Designing a minibinder against a Methylobacterium DUF4232 protein

A histidine sits in a target loop, flanked by a serine and acidic residues, and its ring can both pack against other side chains and form hydrogen bonds. A second loop, bearing tyrosines and a tryptophan, completes the site. The target is a DUF4232 domain-containing protein from Methylobacterium, possibly just one domain of it, and the binder has 93 residues. All structures and binding outcomes here are predictions from modeled interfaces, not measurements.

Target sequence: MRRIRTSRPAAAFLAAGLIVTCATPTRADAALVLRETRLHTPPDSHEPQRAMVNLRNTGPDLATNVTVLCTFTGAGGAVLDTQQASVPEVVGLADVQAETIYYGWPRASGATCRLAEPH

Starting binder: QQRRRRRQRRMRRRTFRFLRRYGSRRVILRFVRELRRVARDNPYVQYNLDKLERKRGGYTDQDIEMLAEFIAGDEKFQRFFRRFVRRVLRERQ

Predicted structure:
Amino acid sequence: MRRIRTSRPAAAFLAAGLIVTCATPTRADAALVLRETRLHTPPDSHEPQRAMVNLRNTGPDLATNVTVLCTFTGAGGAVLDTQQASVPEVVGLADVQAETIYYGWPRASGATCRLAEPH
Amino acid sequence: QQRRRRRQRRMRRRTFRFLRRYGSRRVILRFVRELRRVARDNPYVQYNLDKLERKRGGYTDQDIEMLAEFIAGDEKFQRFFRRFVRRVLRERQ
């Protein structure tokens, strides 16, 4: 007597895996690109340094509530401070400038910036 | 202009040397408190002077460099510094 034991492939297998669920739209902030970061040191020493950034929205949709995080570094790369700026809106396909202010001392030798995670 | 920058560098060095030579903790605290009043309209200078006023222990060469840079950067602060120097030297005679 033989019983058939065809395993149903549970095929499911695939379907499930598939759900891969692509994630994510949340990665849609990939439409925002940080083009340039520049550390501005004012000629007058009683004024603060700033990190200036250019952002580009490469997609067609409005981006809102954008946060830029900048890390200010001293000689040898030591982190001096981290500052952030909010950019309320970046229109689709537009370029926008933002800046953060370093209030501390000693003077920074460099600054690097990135886009923060979505709020 | 280049001439202005040379004057600023000279003032920075002069301020640094003076505070390094004559700046006991008490003298530097007095300098910080008085400069705060002169710099009432400068939040950046205010922020950093506030930190110095709250600092425990002695003042480092980095602290003195910061004060010298602030003095060199603004003519109003330079006038304050010259008056402060005259007072301190008079008191020591």

Each candidate is made from the best design so far, the parent sequence, and compared with it. Mutations are always in the binder.

1. What does Y to H at position 44 do? This helix 3 tyrosine packs against the target's H46, E47, P48 and Y103 and hydrogen-bonds to its R107. Result: Predicted binding is reduced, and the candidate has no reliable placement on the target. The smaller, more polar ring probably covers this patch less well.

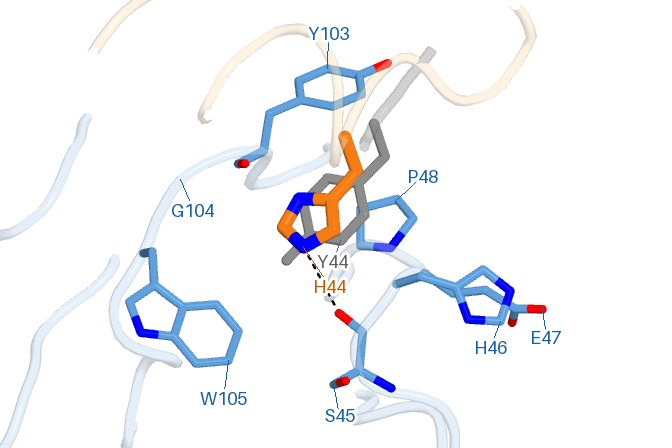
Y to H at position 44 near target H46, E47, P48 and Y103, with the old side chain gray, the new one orange and target residues blue. These views use one predicted model apiece and draw its polar contacts as dashes; the text counts only contacts that most of the models share.

2. How does E to L at position 69 fare? The helix 4 glutamate hydrogen-bonds to target S45 and lies against both S45 and W105. Result: Computed binding goes down, and the docking becomes uncertain. A bulky, branched side chain may fit poorly here.

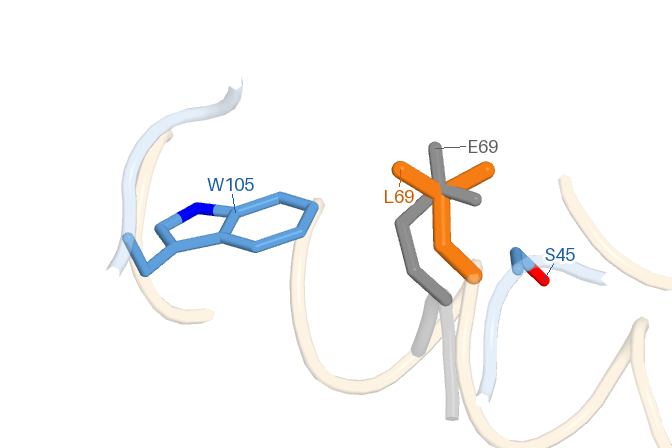
E to L at position 69, beside target S45 and W105.

3. What follows from D to N at position 74? The aspartate, in a binder loop, rests against target H46. Result: Predicted binding is improved, and this candidate becomes the parent sequence. N74 keeps the packing and adds a hydrogen bond to H46. Binder F70 gains packing on target S45 and a backbone hydrogen bond to H46, while binder R4 and Q8 let go of target D44 and E69 loses a hydrogen bond to S45. Removing a negative charge near an acidic loop plausibly helps.

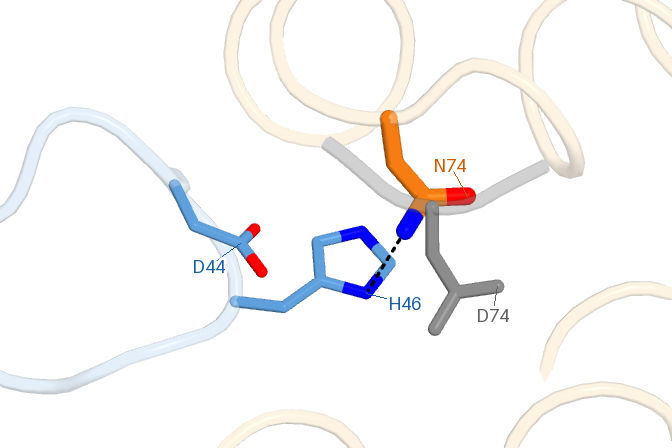
D to N at position 74, with target D44 and H46.

4. What happens with Y to F at position 44? In this parent sequence the tyrosine packs on target H46, E47, P48 and Y103. Result: Computed binding goes down. F44 keeps those contacts and reaches target W105, and binder R4 regains its salt bridge to target D44. However, binder F70 loses contacts with S45 and H46, and F77 leaves H46. The cost may lie in those shifts rather than in the ring itself.

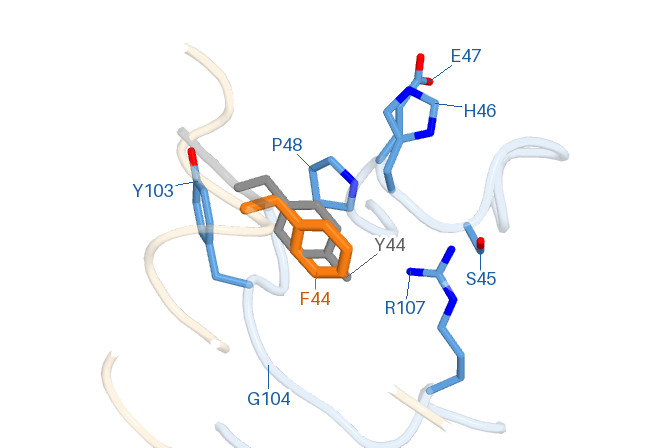
Y to F at position 44, among target H46, E47, P48 and Y103.

5. How does N to S at position 74 compare? The asparagine packs on target H46 and hydrogen-bonds to it. Result: Predicted binding is reduced. Serine only grazes H46, and binder F70 loses its backbone bond there, although binder G73 gains one. Serine is probably too short to cover the histidine.

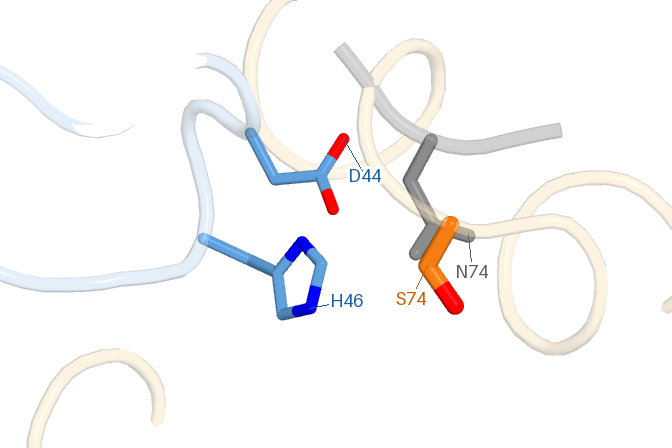
N to S at position 74, near target D44 and H46.

6. What is the effect of E to T at position 69? The glutamate now makes a backbone hydrogen bond to target S45 and packs on W105. Result: Computed binding goes down sharply. Threonine keeps both contacts, while binder F70 loses its S45 packing and its bond to H46. Threonine branches close to the backbone and tends to suit helices poorly, which may unsettle helix 4.

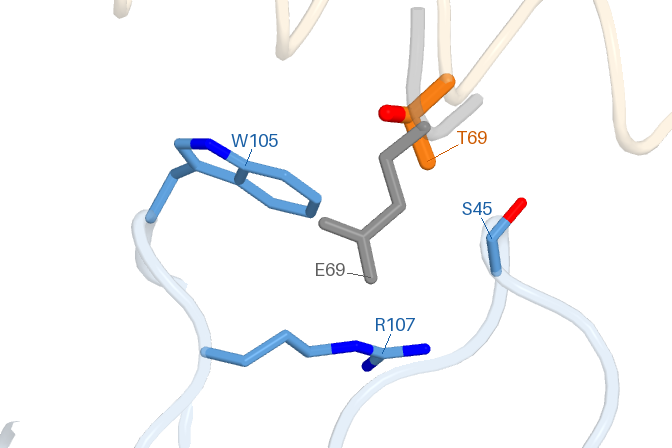
E to T at position 69, with target S45, W105 and R107.

7. What does Y to E at position 44 do? The tyrosine lies across target H46, E47, P48 and Y103. Result: Predicted binding is greatly reduced, with no dependable binding arrangement. Glutamate removes the aromatic surface and puts a negative charge near target E47, and both probably hurt.

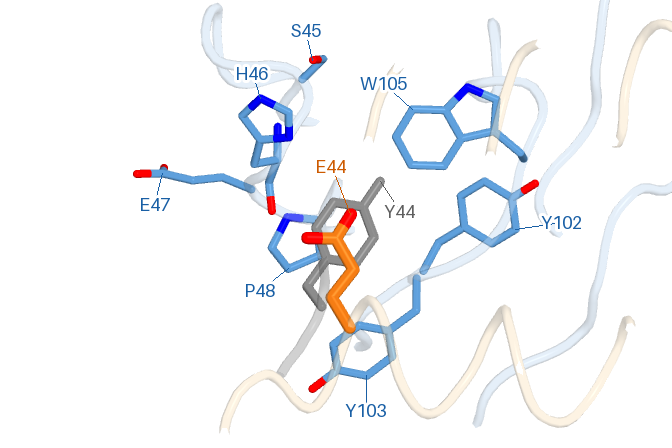
Y to E at position 44, near target H46, E47, P48 and Y103.

8. What comes of pairing Q to K at position 8 with F to Y at position 70? Q8, in helix 1, has no lasting target contact. F70, in helix 4, packs on target S45 and H46, with a backbone hydrogen bond to H46. Result: Computed binding goes down steeply, and the binder cannot be placed with confidence. An added hydroxyl might crowd the interface, but the effects of the two mutations cannot be separated.

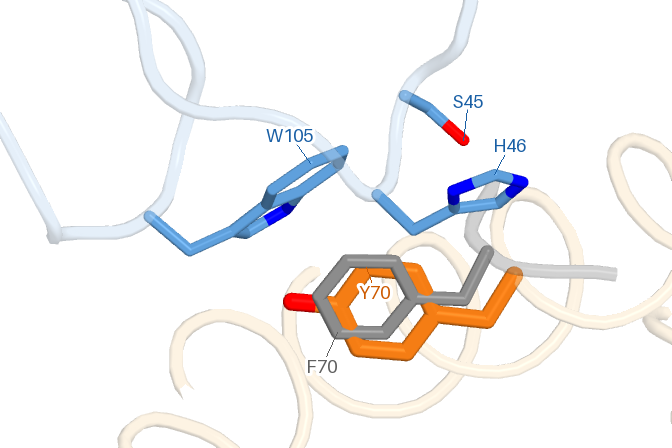
F to Y at position 70, beside target S45, H46 and W105.

9. How does N to K at position 48 fare? This helix 3 asparagine hydrogen-bonds to the backbone of target Y103. Result: Predicted binding is strongly reduced, and no trustworthy complex emerges. A long, charged lysine probably cannot reproduce the short amide's bond.

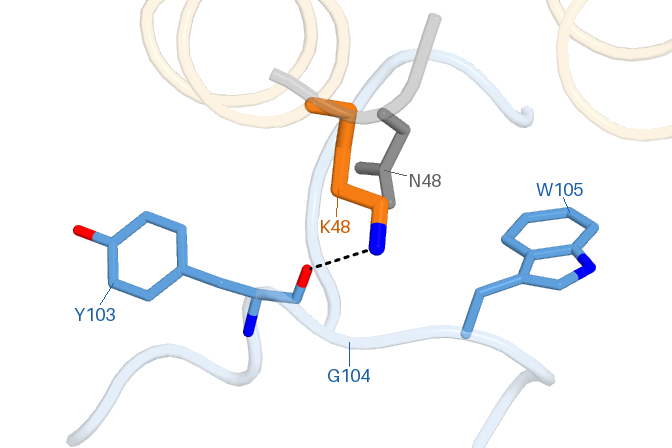
N to K at position 48, next to target Y103, G104 and W105.

10. What happens with E to A at position 69? The glutamate touches target W105 and bonds to S45 through the backbone. Result: Predicted binding is essentially unchanged, and the parent sequence stays. Alanine keeps both contacts, suggesting that the charge is dispensable and a small, helix-friendly residue suffices. Binder F70 loses the same contacts as with threonine, so that loss alone does not explain candidate 6.

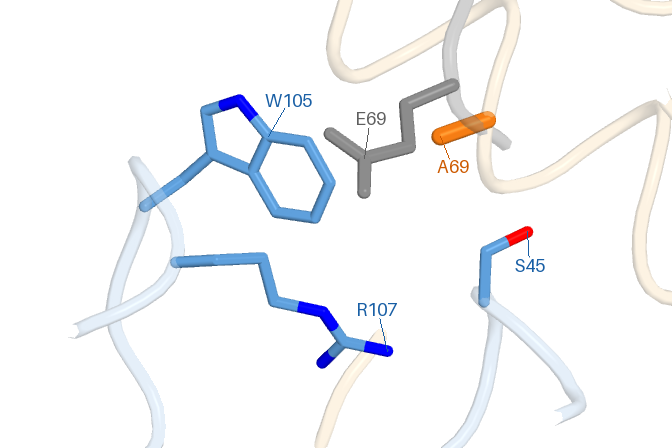
E to A at position 69, with target S45, W105 and R107.

11. What follows from Q to N at position 8? The glutamine makes no consistent contact with the target in this parent sequence. Result: Computed binding goes down by a wide margin. Asparagine makes none either. Binder F70 loses its S45 packing and H46 bond while G73 gains an H46 bond, but these contacts do not account for so large a drop.

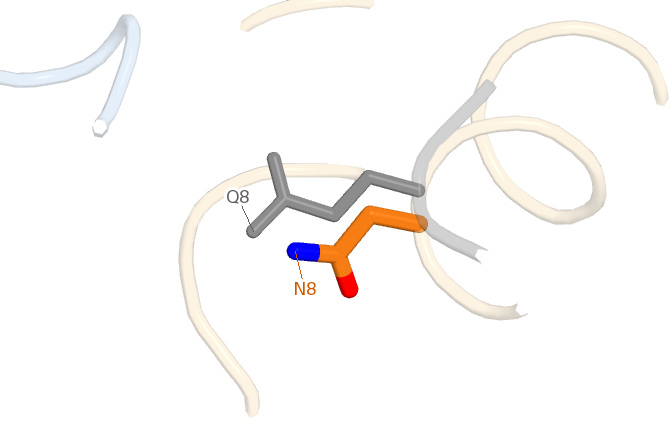
Q to N at position 8, with the old binder laid onto the new pose and no target residue near enough to draw.

12. What is the effect of F to I at position 77? This helix 5 phenylalanine packs against target H46. Result: Predicted binding is greatly reduced. Isoleucine still touches H46, so the contacts offer little explanation. A flat ring may suit the histidine, or the binder's own fold, better than a branched chain.

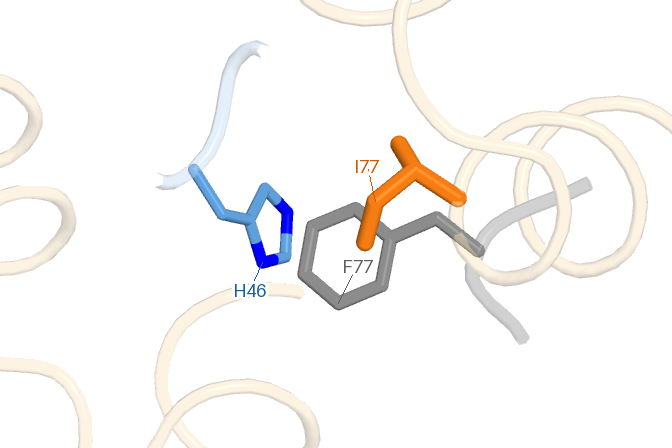
F to I at position 77, beside target H46.

13. How do A to G at position 72 and G to S at position 73 fare together? Both lie in helix 4, where A72 has no regular target contact and G73 just brushes target D44 and S45. Result: Computed binding goes up, and both mutations join the parent sequence. G72 stays clear of the target, while S73 packs on D44, S45 and H46 and hydrogen-bonds to the histidine's backbone and side chain. Binder R4 and Q8 re-engage target D44, E69 trades its backbone bond to S45 for a side-chain one, and F70 loses its bond to H46. The contacts point toward the serine, but neither mutation is tested alone.

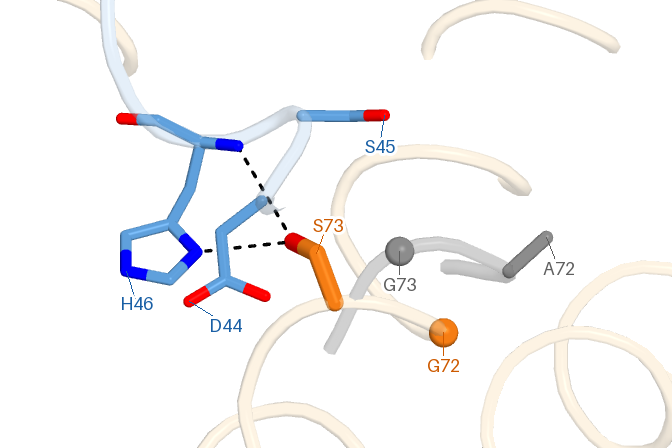
G to S at position 73 and A to G at position 72, with target D44, S45 and H46.

14. What comes of Y to V at position 44 with N to Y at position 48? Binder Y44 packs on target H46, E47, P48 and Y103 and again hydrogen-bonds to R107. Binder N48 bonds to the Y103 backbone. Result: Predicted binding is sharply reduced, leaving the binder's placement in doubt. Losing the ring at 44, replacing the amide at 48 with a bulky group, or both could be responsible.

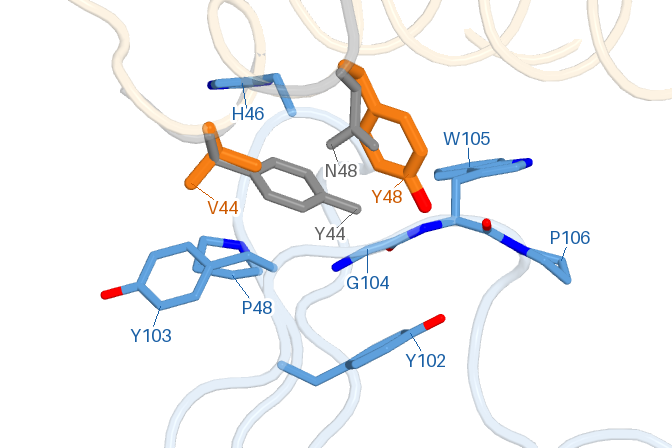
Y to V at position 44 and N to Y at position 48, laid onto the earlier design's pose near target H46, P48, Y103 and W105.

15. What does N to V at position 74 do? The asparagine now simply packs against target H46. Result: Predicted binding is about unchanged, so N74 stays. Valine also packs on H46, although binder S73 loses its backbone-involving bonds to that residue. With S73 present, a neutral side chain large enough to reach the histidine seems sufficient.

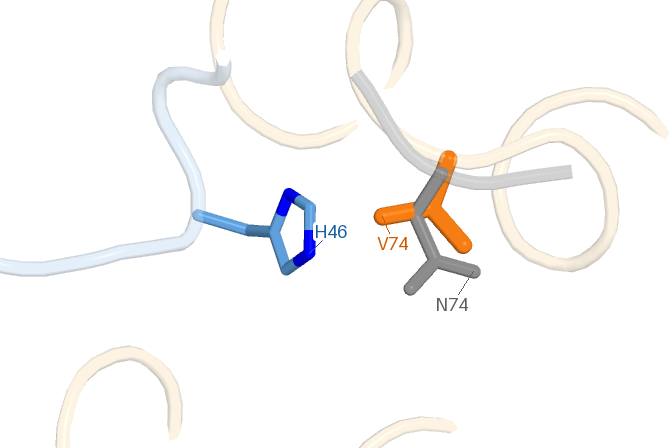
N to V at position 74, against target H46.

16. How does Y to F at position 44 fare in the parent sequence carrying G72 and S73? The tyrosine packs on target H46, E47, P48 and Y103 and hydrogen-bonds to R107. Result: Predicted binding is improved, and F44 is carried forward. It gives up the R107 bond, keeps the packing and adds target W105. Unlike in candidate 4, no contacts are lost elsewhere. Perhaps the altered helix 4 holds the H46 loop steadily enough for the extra packing to pay off.

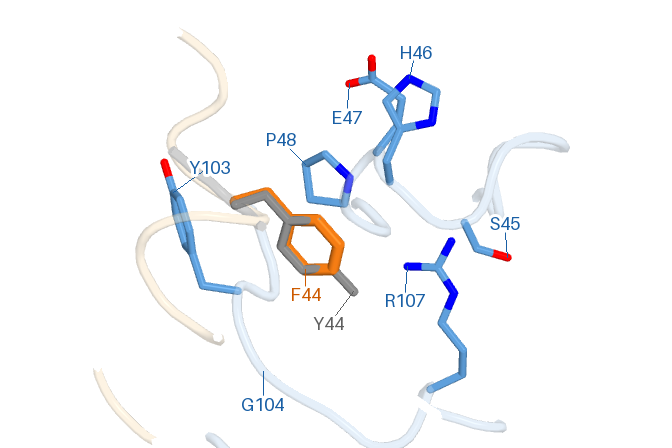
Y to F at position 44, with target H46, E47, P48, Y103 and R107.

17. What happens with R to E at position 56? This arginine sits in a binder loop and has no persistent target contact. Result: Predicted binding is virtually unchanged, and the mutation is not kept. Glutamate also stays off the target, which is probably why the charge reversal matters little.

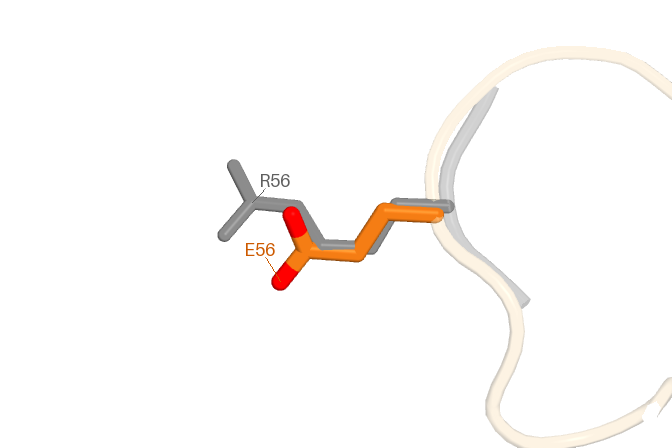
R to E at position 56, with no target residue close enough to draw.

18. What follows from F to Y at position 77? The phenylalanine now makes only glancing contact with target H46. Result: Predicted binding is roughly unchanged, and F77 remains. Tyrosine packs on H46 without a clear gain. Together with the isoleucine candidate, this suggests that the ring matters more than the hydroxyl.

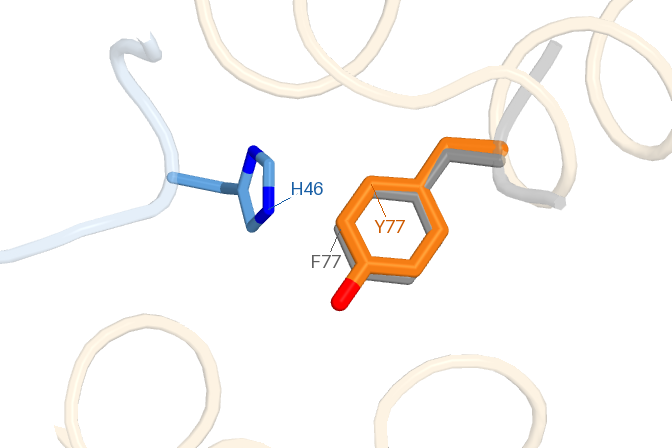
F to Y at position 77, next to target H46.

The best design overall is candidate 16, which carries Y to F at position 44, A to G at position 72, G to S at position 73 and D to N at position 74. Its predicted binding is greatly improved over the start, and its interface is modeled with confidence.

Final binder: QQRRRRRQRRMRRRTFRFLRRYGSRRVILRFVRELRRVARDNPFVQYNLDKLERKRGGYTDQDIEMLAEFIGSNEKFQRFFRRFVRRVLRERQ

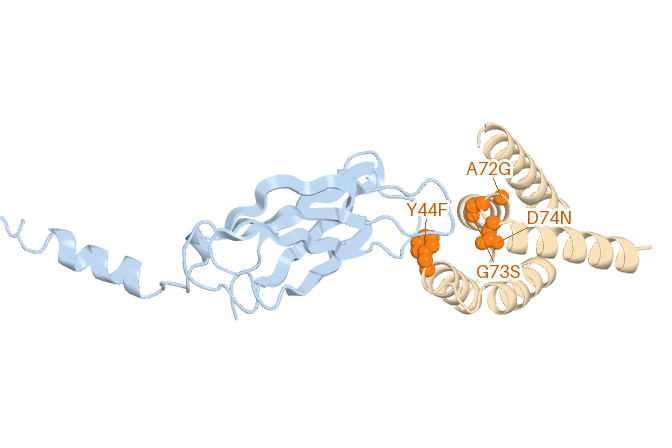
The whole final complex, with the target pale blue, the binder pale orange and side chains that differ from the start as orange spheres.

The predictions favor a binder that surrounds target H46. Binder F44, V45, F70, S73 and N74 pack against it, and N42, S73 and N74 supply hydrogen bonds. They favor a small polar serine at 73, tested only alongside G72, and a neutral residue at 74 with enough reach, either asparagine or, with S73 present, valine. On the other loop, binder F44 and Y47 cover target Y103, N48 bonds to its backbone, and Q62 meets P106. Binder F44, M66, E69 and F70 lie against target W105, while R4 and Q8 hold target D44.

Position 44 does best with a large aromatic ring, with phenylalanine preferred only once G72 and S73 are in place. The models also favor a short amide at 48, glutamate or alanine at 69, and phenylalanine or tyrosine at 77. They disfavor histidine or glutamate at 44, lysine at 48, leucine or threonine at 69, aspartate or serine at 74, isoleucine at 77 and asparagine at 8.